# Nanobody variants against UPF0225 protein GCM10010249_42080

The target was UPF0225 protein GCM10010249_42080 from Actinomycetes.

Target sequence: MAGTRLETAAGHNGPMSRRKPRPKPAPAAPAVRPEGPCPCGLPAPYAECCGRFHAGDAKAPTAERLMRSRYSAFVTRDEPYLLRTWSPATRPHAVDFDPDTRWEGLEVLDTTDGTLFHTTGTVTFTARYTHRGEPGALRERSRFEKADGGWLYVDGTFD

Starting nanobody, numbered sequentially: QVQLVETGGGLVQPGGSLRLSCTASGFTFSLRFMYWVRQAPGKGLEWLSEIRSSDLATSYADSVKGRFTISRDNAKNTLYLQMNSLQPDDTAVYFCAKNFPWGPPYNLEYLYWGQGTQVTVSS

Folding the sequences together gives this model.
């Protein structure tokens, strides 16, 4: 799939242009308890699952584990983790978390490559959500590449 | 539920200016990044600009940098694009956009777009 990528420019407004009122801050993300279930759906406590990667105690060993950890980072609104696990070629300047969306679950449907002996991989998944109380689902085939000792998210297509 | 309605397009001579507006509803506008994209005749969709929600930081594609200015008025749920020094290559349908619930702004296939407003730059 080929598409127009988001281009980030050095477009920060100068100090004088900050006279407009600041937008209301996004609501705090739901807490994920270290001993509670990991949002990614694997049968392990968060602290021993995606939380290890978020804390920097380990790197995700496969594209699937990276994808699951990034899903959990969307649940916890962990922007630094999302940005550092994003390929520099496609990395946005910032992550736009949707305060109207509550993530309801993740189902991994298929993978290609993405293991120890590979440098690329894909993961196809469905992420369920509600938006202002209405259910929805996102299905994406995500591409990953291995660089500098870790897996990185590149981009995706949806079915 | 999400609705984005663009206005302000029209016919303008090269070197002219236009200001586009986009009225938004169905989501918490003040807390979302907003985008302008365009589609020239026979071409694919082109990302143009982003404005963030919290610090109002802006980004621009190289093709419009220095000529276009994105802004927002959160009290009116309205996004703007000031377009100066318009060239014939700027002829396109212009759309305002926001991300899908997943939130990856890099994937334009997940953007919600309005119906668009036509901008035509010709003598």
């Amino acid at each position: 799939m080929a598409g127009t990528r988001l281009e980030t420019a050095a477009g920060h407004n100068g100090p004088m242009s900050r006279r407009k009122p600041r937008p209301k801050p996004a609501p705090a993300a739901p807490a994920v308890r270290p001993e509670g279930p990991c949002p990614c759906g694997l049968p392990a406590p968060y602290a021993e699952c995606c939380g290890r990667f978020h804390a920097g105690d380990a790197k995700a060993p496969t594209a699937e584990r990276l994808m699951r950890s990034r899903y959990s980072a969307f649940v916890t609104r962990d922007e630094p983790y999302l940005l550092r696990t994003w390929s520099p070629a496609t990395r946005p300047h910032a992550v736009d978390f949707d305060p109207d969306t509550r993530w309801e679950g993740l189902e991994v449907l298929d993978t290609t490559d993405g293991t120890l002996f590979h440098t690329t991989g894909t993961v196809t998944f469905t992420a369920r959500y509600t938006h202002r109380g209405e259910p929805g689902a996102l299905r994406e085939r995500s591409r990953f590449e291995k660089a500098d000792g870790g897996w990185l998210y590149v981009d995706g297509t949806f079915d | 539920q999400v609705q984005l309605v663009e206005t302000g397009g029209g016919l303008v001579q090269p070197g002219g200016s236009l200001r586009l507006s986009c009225t938004a509803s169905g989501f918490t506008f003040s807390l979302r990044f907003m985008y302008w994209v365009r589609q020239a005749p026979g071409k694919g969709l082109e990302w143009l600009s982003e404005i963030r929600s919290s610090d109002l930081a802006t980004s621009y594609a190289d093709s419009v940098k220095g000529r276009f200015t994105i802004s927002r008025d959160n009290a009116k749920n309205t996004l703007y694009l000031q377009m100066n020094s318009l060239q014939p290559d700027d002829t396109a349908v212009y759309f305002c956009a926001k991300n899908f619930p997943w939130g990856p702004p890099y994937n334009l296939e997940y953007l919600y777009w309005g119906q668009g407003t036509q901008v035509t730059v010709s003598s």

Nothing was measured experimentally; all structures and binding effects were computational predictions.

## Y106E

The CDR3 swap Y106E greatly reduced predicted binding relative to the starting design, which remained the baseline. Y106 had only grazed target R5, L6 and T90, yet the candidate could not be placed reliably. Such light contacts did not explain so large a loss.

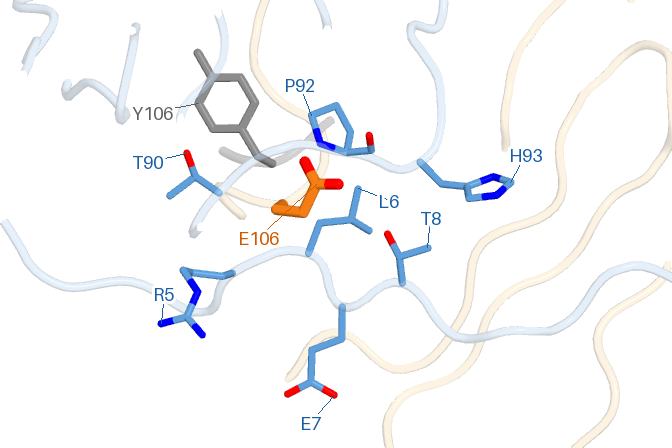
Y106E overlaid on the baseline pose near target R5, L6 and T90, with the old side chain gray, the new one orange and target residues blue. Here and below, any dashes link polar atoms that lie close in one sampled model; the discussion ignores those that don't recur across predictions.

## F33N

With F33N in CDR1, the nanobody was predicted to bind far worse. F33 had rested against target A94, V95 and D96, with a backbone hydrogen bond to D96. The candidate had no dependable pose, possibly because small, polar asparagine could not replace the ring's packing surface.

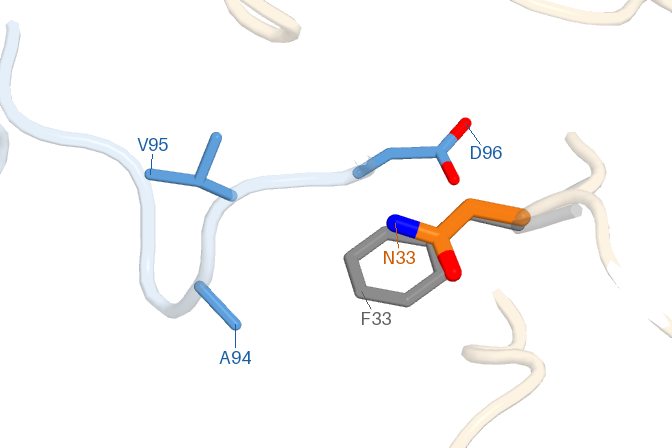
F33N overlaid on the baseline pose beside target A94, V95 and D96.

## T28Q

Predicted binding was sharply reduced by T28Q, also in CDR1. T28 had hydrogen-bonded to target D100 and R132 through its hydroxyl, and to D100 through its backbone. Glutamine carries its polar group farther out and may have missed these partners, although no reliable pose showed this.

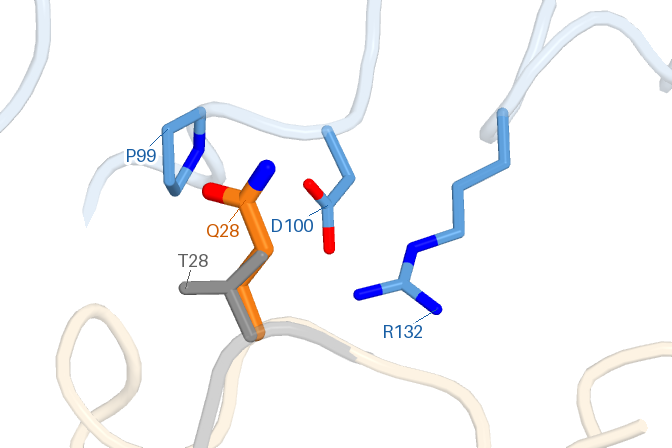
T28Q overlaid on the baseline pose beside target P99, D100 and R132.

## L31E

The CDR1 swap L31E greatly improved predicted binding and was carried forward. Both leucine and glutamate lay against target P99, although the nanobody shifted position. A charged tip may have suited the surroundings better, but the shared contact did not account for the gain.

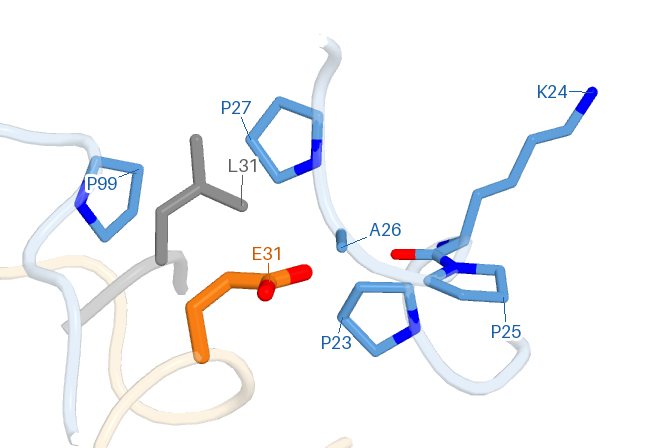
L31E with target K24, A26 and P99.

## N99K

The candidate carrying N99K in CDR3 was predicted to bind better and became the baseline. Lysine, like asparagine, only brushed target D96, so a salt bridge was not evident. Instead, the pose moved, bringing binder F100 against target W103 and binder P104 against target Y153 and D155. The benefit may therefore have been indirect.

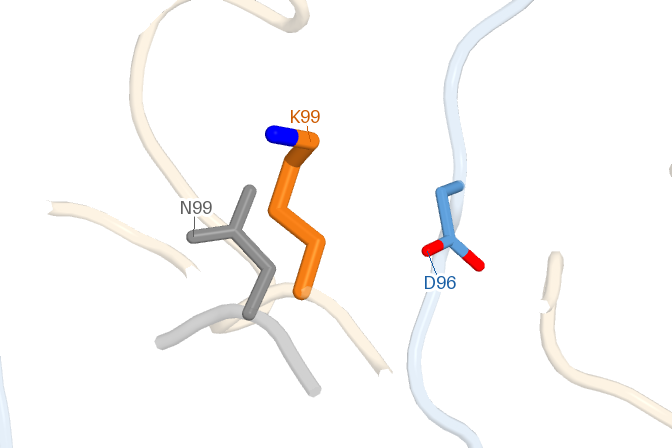
N99K beside target D96.

## E109R/Y110I

Together, the CDR3 swaps E109R/Y110I reduced predicted binding. Position 109 stayed in marginal contact with target T157 and F158 despite its reversed charge. Y110 had hydrogen-bonded to target E140 and the G156 backbone, whereas I110 lay against F158 in a shifted pose. Losing those bonds was a plausible cause, though neither swap was isolated.

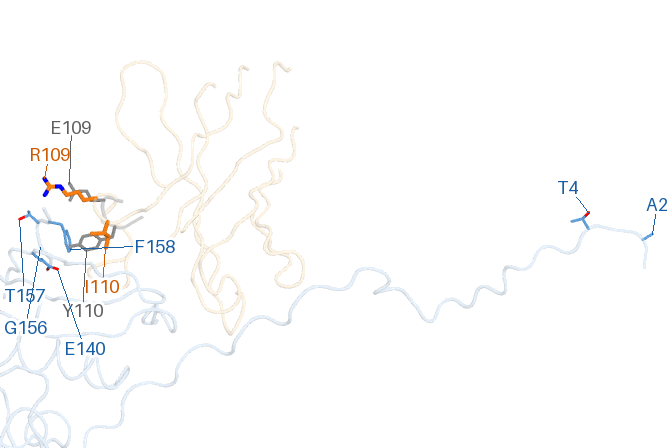
E109R/Y110I with target E140, G156, T157 and F158.

## F33N on the L31E/N99K baseline

On this baseline, F33N again left predicted binding much reduced. N33 kept the backbone hydrogen bond and packing with target D96 but lost A94 and V95. As the pose changed, binder P101 left target T101 and binder P104 left target Y153. This suggested that the CDR1 ring also helped seat CDR3.

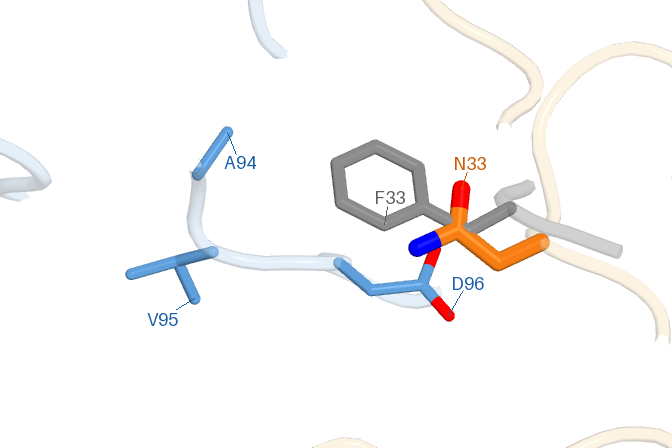
F33N with target A94, V95 and D96.

## F100W/N107H

The CDR3 pair F100W/N107H was predicted to bind worse. F100 had nestled among target W103, Y129 and L138, but W100 merely skimmed Y129. H107 met target D155 in place of asparagine's hydrogen bond to the G156 backbone. In the altered pose, binder Y110 also lost its bond to G156, and binder P101 left target D98. Tryptophan may have fitted the hydrophobic patch poorly, but either swap could have contributed.

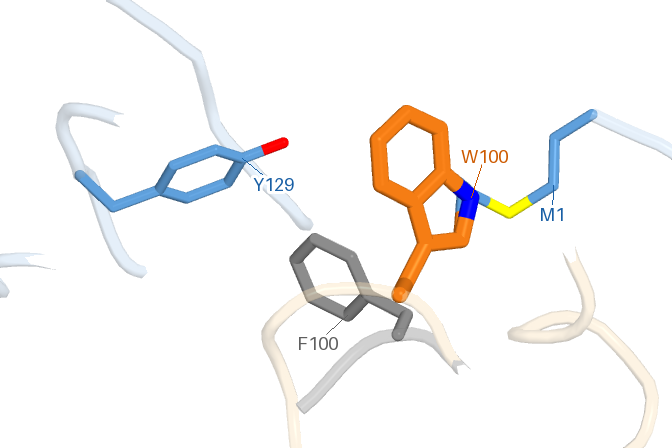
F100W near target M1 and Y129, with the baseline nanobody overlaid on the candidate's pose.

## Y110Q

On its own, Y110Q in CDR3 reduced predicted binding. The nanobody moved, and Q110 rested on target F158 without tyrosine's hydrogen bonds to E140 and the G156 backbone. Polarity alone appeared insufficient; the rigid ring probably held the hydroxyl where it could bond.

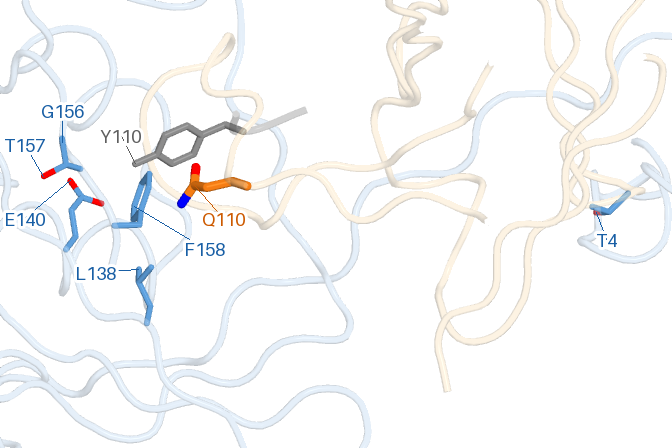
Y110Q with target E140, G156 and F158.

## F100Y/Y110N

Predicted binding was reduced with F100Y/Y110N in CDR3. Y100 lost the target W103/Y129/L138 patch and found no lasting partner, while N110 exchanged tyrosine's hydrogen bonds for contact with target F158. The shifted pose brought binder P101 onto target W103, which did not compensate. An added hydroxyl may have been unwelcome in the patch, and asparagine too short to reach E140, but the effects were not separated.

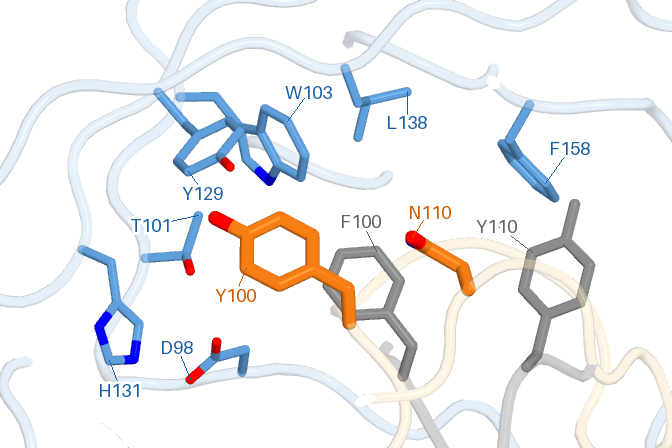
F100Y/Y110N with target W103, Y129, L138 and F158.

## E109Q/Y112L

The CDR3 swaps E109Q/Y112L improved predicted binding, and both entered the baseline. Where E109 had scarcely reached target T157 and F158, Q109 packed against both and A2, and hydrogen-bonded to the G156 and F158 backbones. Unlike a carboxylate, its amide can donate hydrogen bonds. L112 settled onto target T4 and L6, whereas Y112 had lacked a stable contact.

Binder L4 and L45 also gained target L6 and M1, respectively, while binder Y110 lost its contacts with target G156. Both swaps added interactions, so neither could be credited alone.

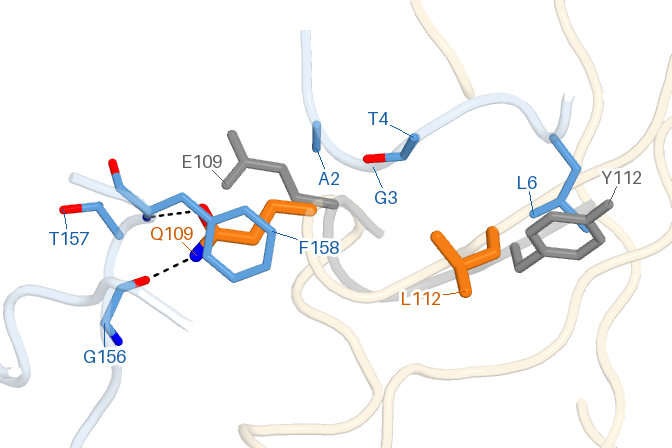
E109Q/Y112L with target A2, T4, L6, G156, T157 and F158.

## R32N/P101K

Combining R32N in CDR1 with P101K in CDR3 gave a candidate predicted to bind far worse. R32 had formed salt bridges with target D96 and D98, and P101 had lain against target D98 and T101. No trustworthy pose emerged. The lost charge pairing, the loss of proline's rigidity, or both may have been responsible.

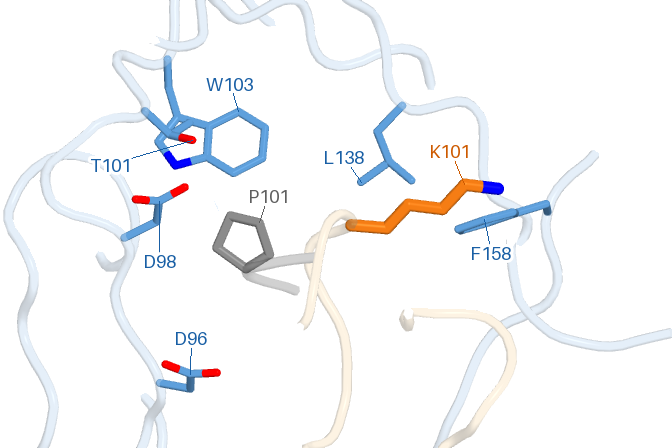
P101K overlaid on the baseline pose near target D98, T101 and W103.

## F33N/Q109E

F33N/Q109E, spanning CDR1 and CDR3, reduced predicted binding. N33 again held target D96 but lost A94 and V95. E109 retained target T157 and F158 but lost A2 and the bond to G156.

In the shifted pose, binder F100 moved from target W103 to F158, and binder L45 and P104 left target M1 and Y153, respectively. New packing of binder Y110 on target G156 and T157 did not offset the losses. Earlier candidates implicated F33N, leaving the share of Q109E uncertain.

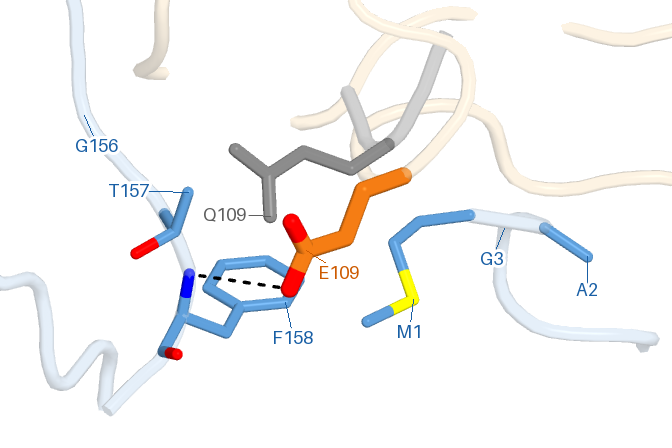
Q109E with target A2, G156, T157 and F158.

## T28S

Predicted binding was essentially unchanged by T28S in CDR1, and the baseline kept threonine. Serine preserved the hydrogen bonds to target D100 and R132 but gave up packing on P99, while binder P104 gained target W86. The hydroxyl thus seemed to matter more than threonine's methyl group.

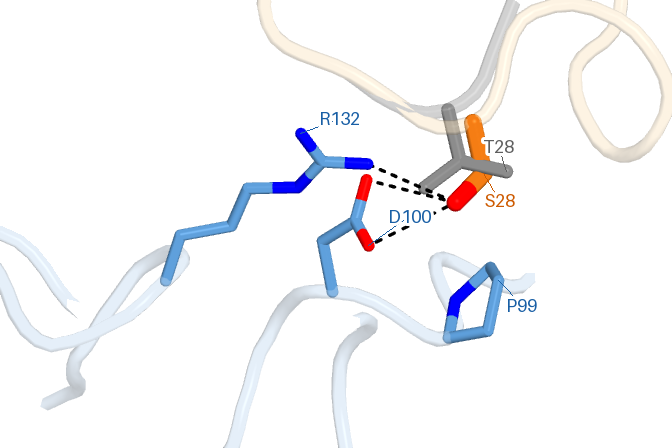
T28S with target P99, D100 and R132.

## F27P

The CDR1 swap F27P severely reduced predicted binding. F27 had made only glancing contact with target D100, H131 and R132, yet the candidate's placement became uncertain. Proline restricts the backbone and lacks an amide hydrogen, so it may have distorted the loop presenting binder T28.

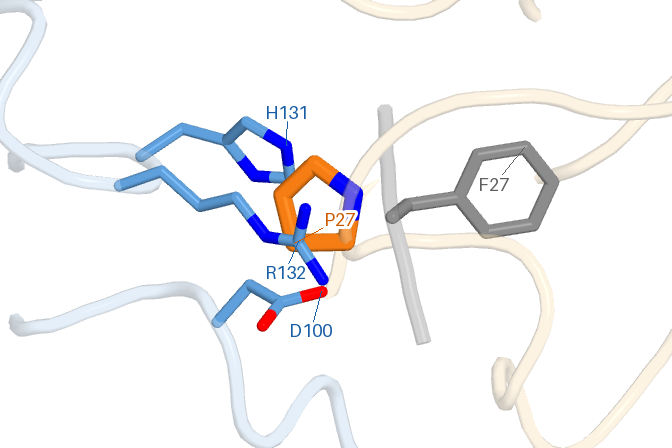
F27P overlaid on the baseline pose near target D100, H131 and R132.

## R32E

With R32E in CDR1, the candidate was predicted to bind much worse. The swap removed arginine's salt bridges to target D96 and D98, and no convincing pose remained. Glutamate would probably be repelled by these aspartates. As with R32N/P101K, the result was consistent with a need for positive charge here.

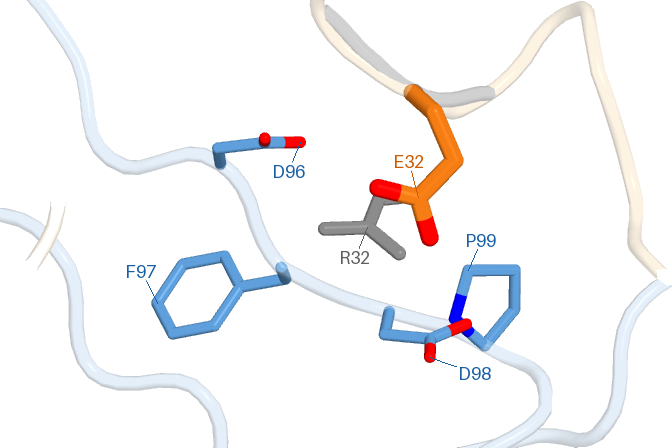
R32E overlaid on the baseline pose beside target D96 and D98.

## T28Y

T28Y in CDR1 reduced predicted binding. Tyrosine kept the backbone bond to target D100 and spread over K24 to P27, P99 and D100. Binder G26 gained a backbone bond to target R132, and binder E31 met target A26. However, threonine's side-chain bonds to D100 and R132 were lost. Alongside T28Q and T28S, this suggested that a hydroxyl close to the backbone outweighed extra packing.

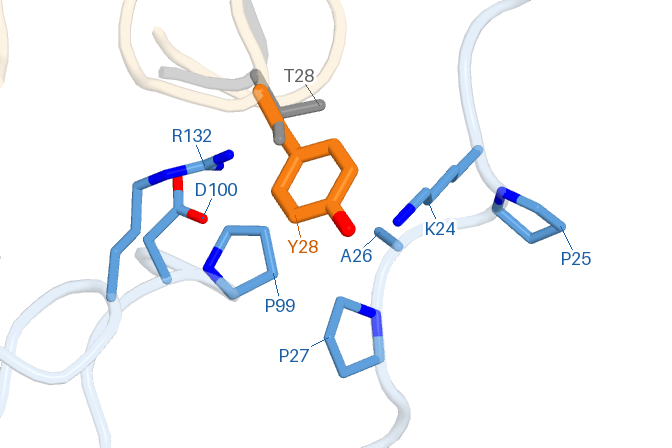
T28Y with target K24 to P27, P99, D100 and R132.

## L31E/N99K/E109Q/Y112L

The best design carried L31E/N99K/E109Q/Y112L. It was predicted to bind far better than the start, with a confidently modelled interface.

Final sequence: QVQLVETGGGLVQPGGSLRLSCTASGFTFSERFMYWVRQAPGKGLEWLSEIRSSDLATSYADSVKGRFTISRDNAKNTLYLQMNSLQPDDTAVYFCAKKFPWGPPYNLQYLLWGQGTQVTVSS

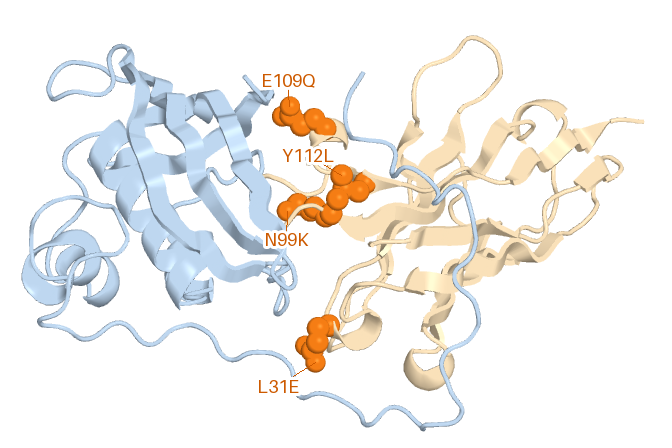
The final complex, with the target pale blue, the nanobody pale orange and the side chains of L31E/N99K/E109Q/Y112L as orange spheres.

In CDR1, the predictions favored a small hydroxyl side chain at 28 for target D100 and R132, arginine at 32 for D96 and D98, and phenylalanine at 33 over A94 to D96. Binder E31 and, in CDR3, K99 were preferred for less evident reasons.

Elsewhere in CDR3, they favored phenylalanine at 100 against target W103, Y129 and L138, tyrosine at 110 for E140, and the binder pair Q109/L112 against the target's terminal segments. Binder W102 lay among target Y71, F74, W103, F125 and L138, and framework W113 paired with the target backbone at T4 and L6, although neither was varied.

The predictions argued against proline at binder position 27, long side chains at 28, glutamate at 32 or 106, asparagine at 33 and replacing tyrosine at 110. Larger rings at 100 also appeared unfavorable, though they were tested only in paired swaps.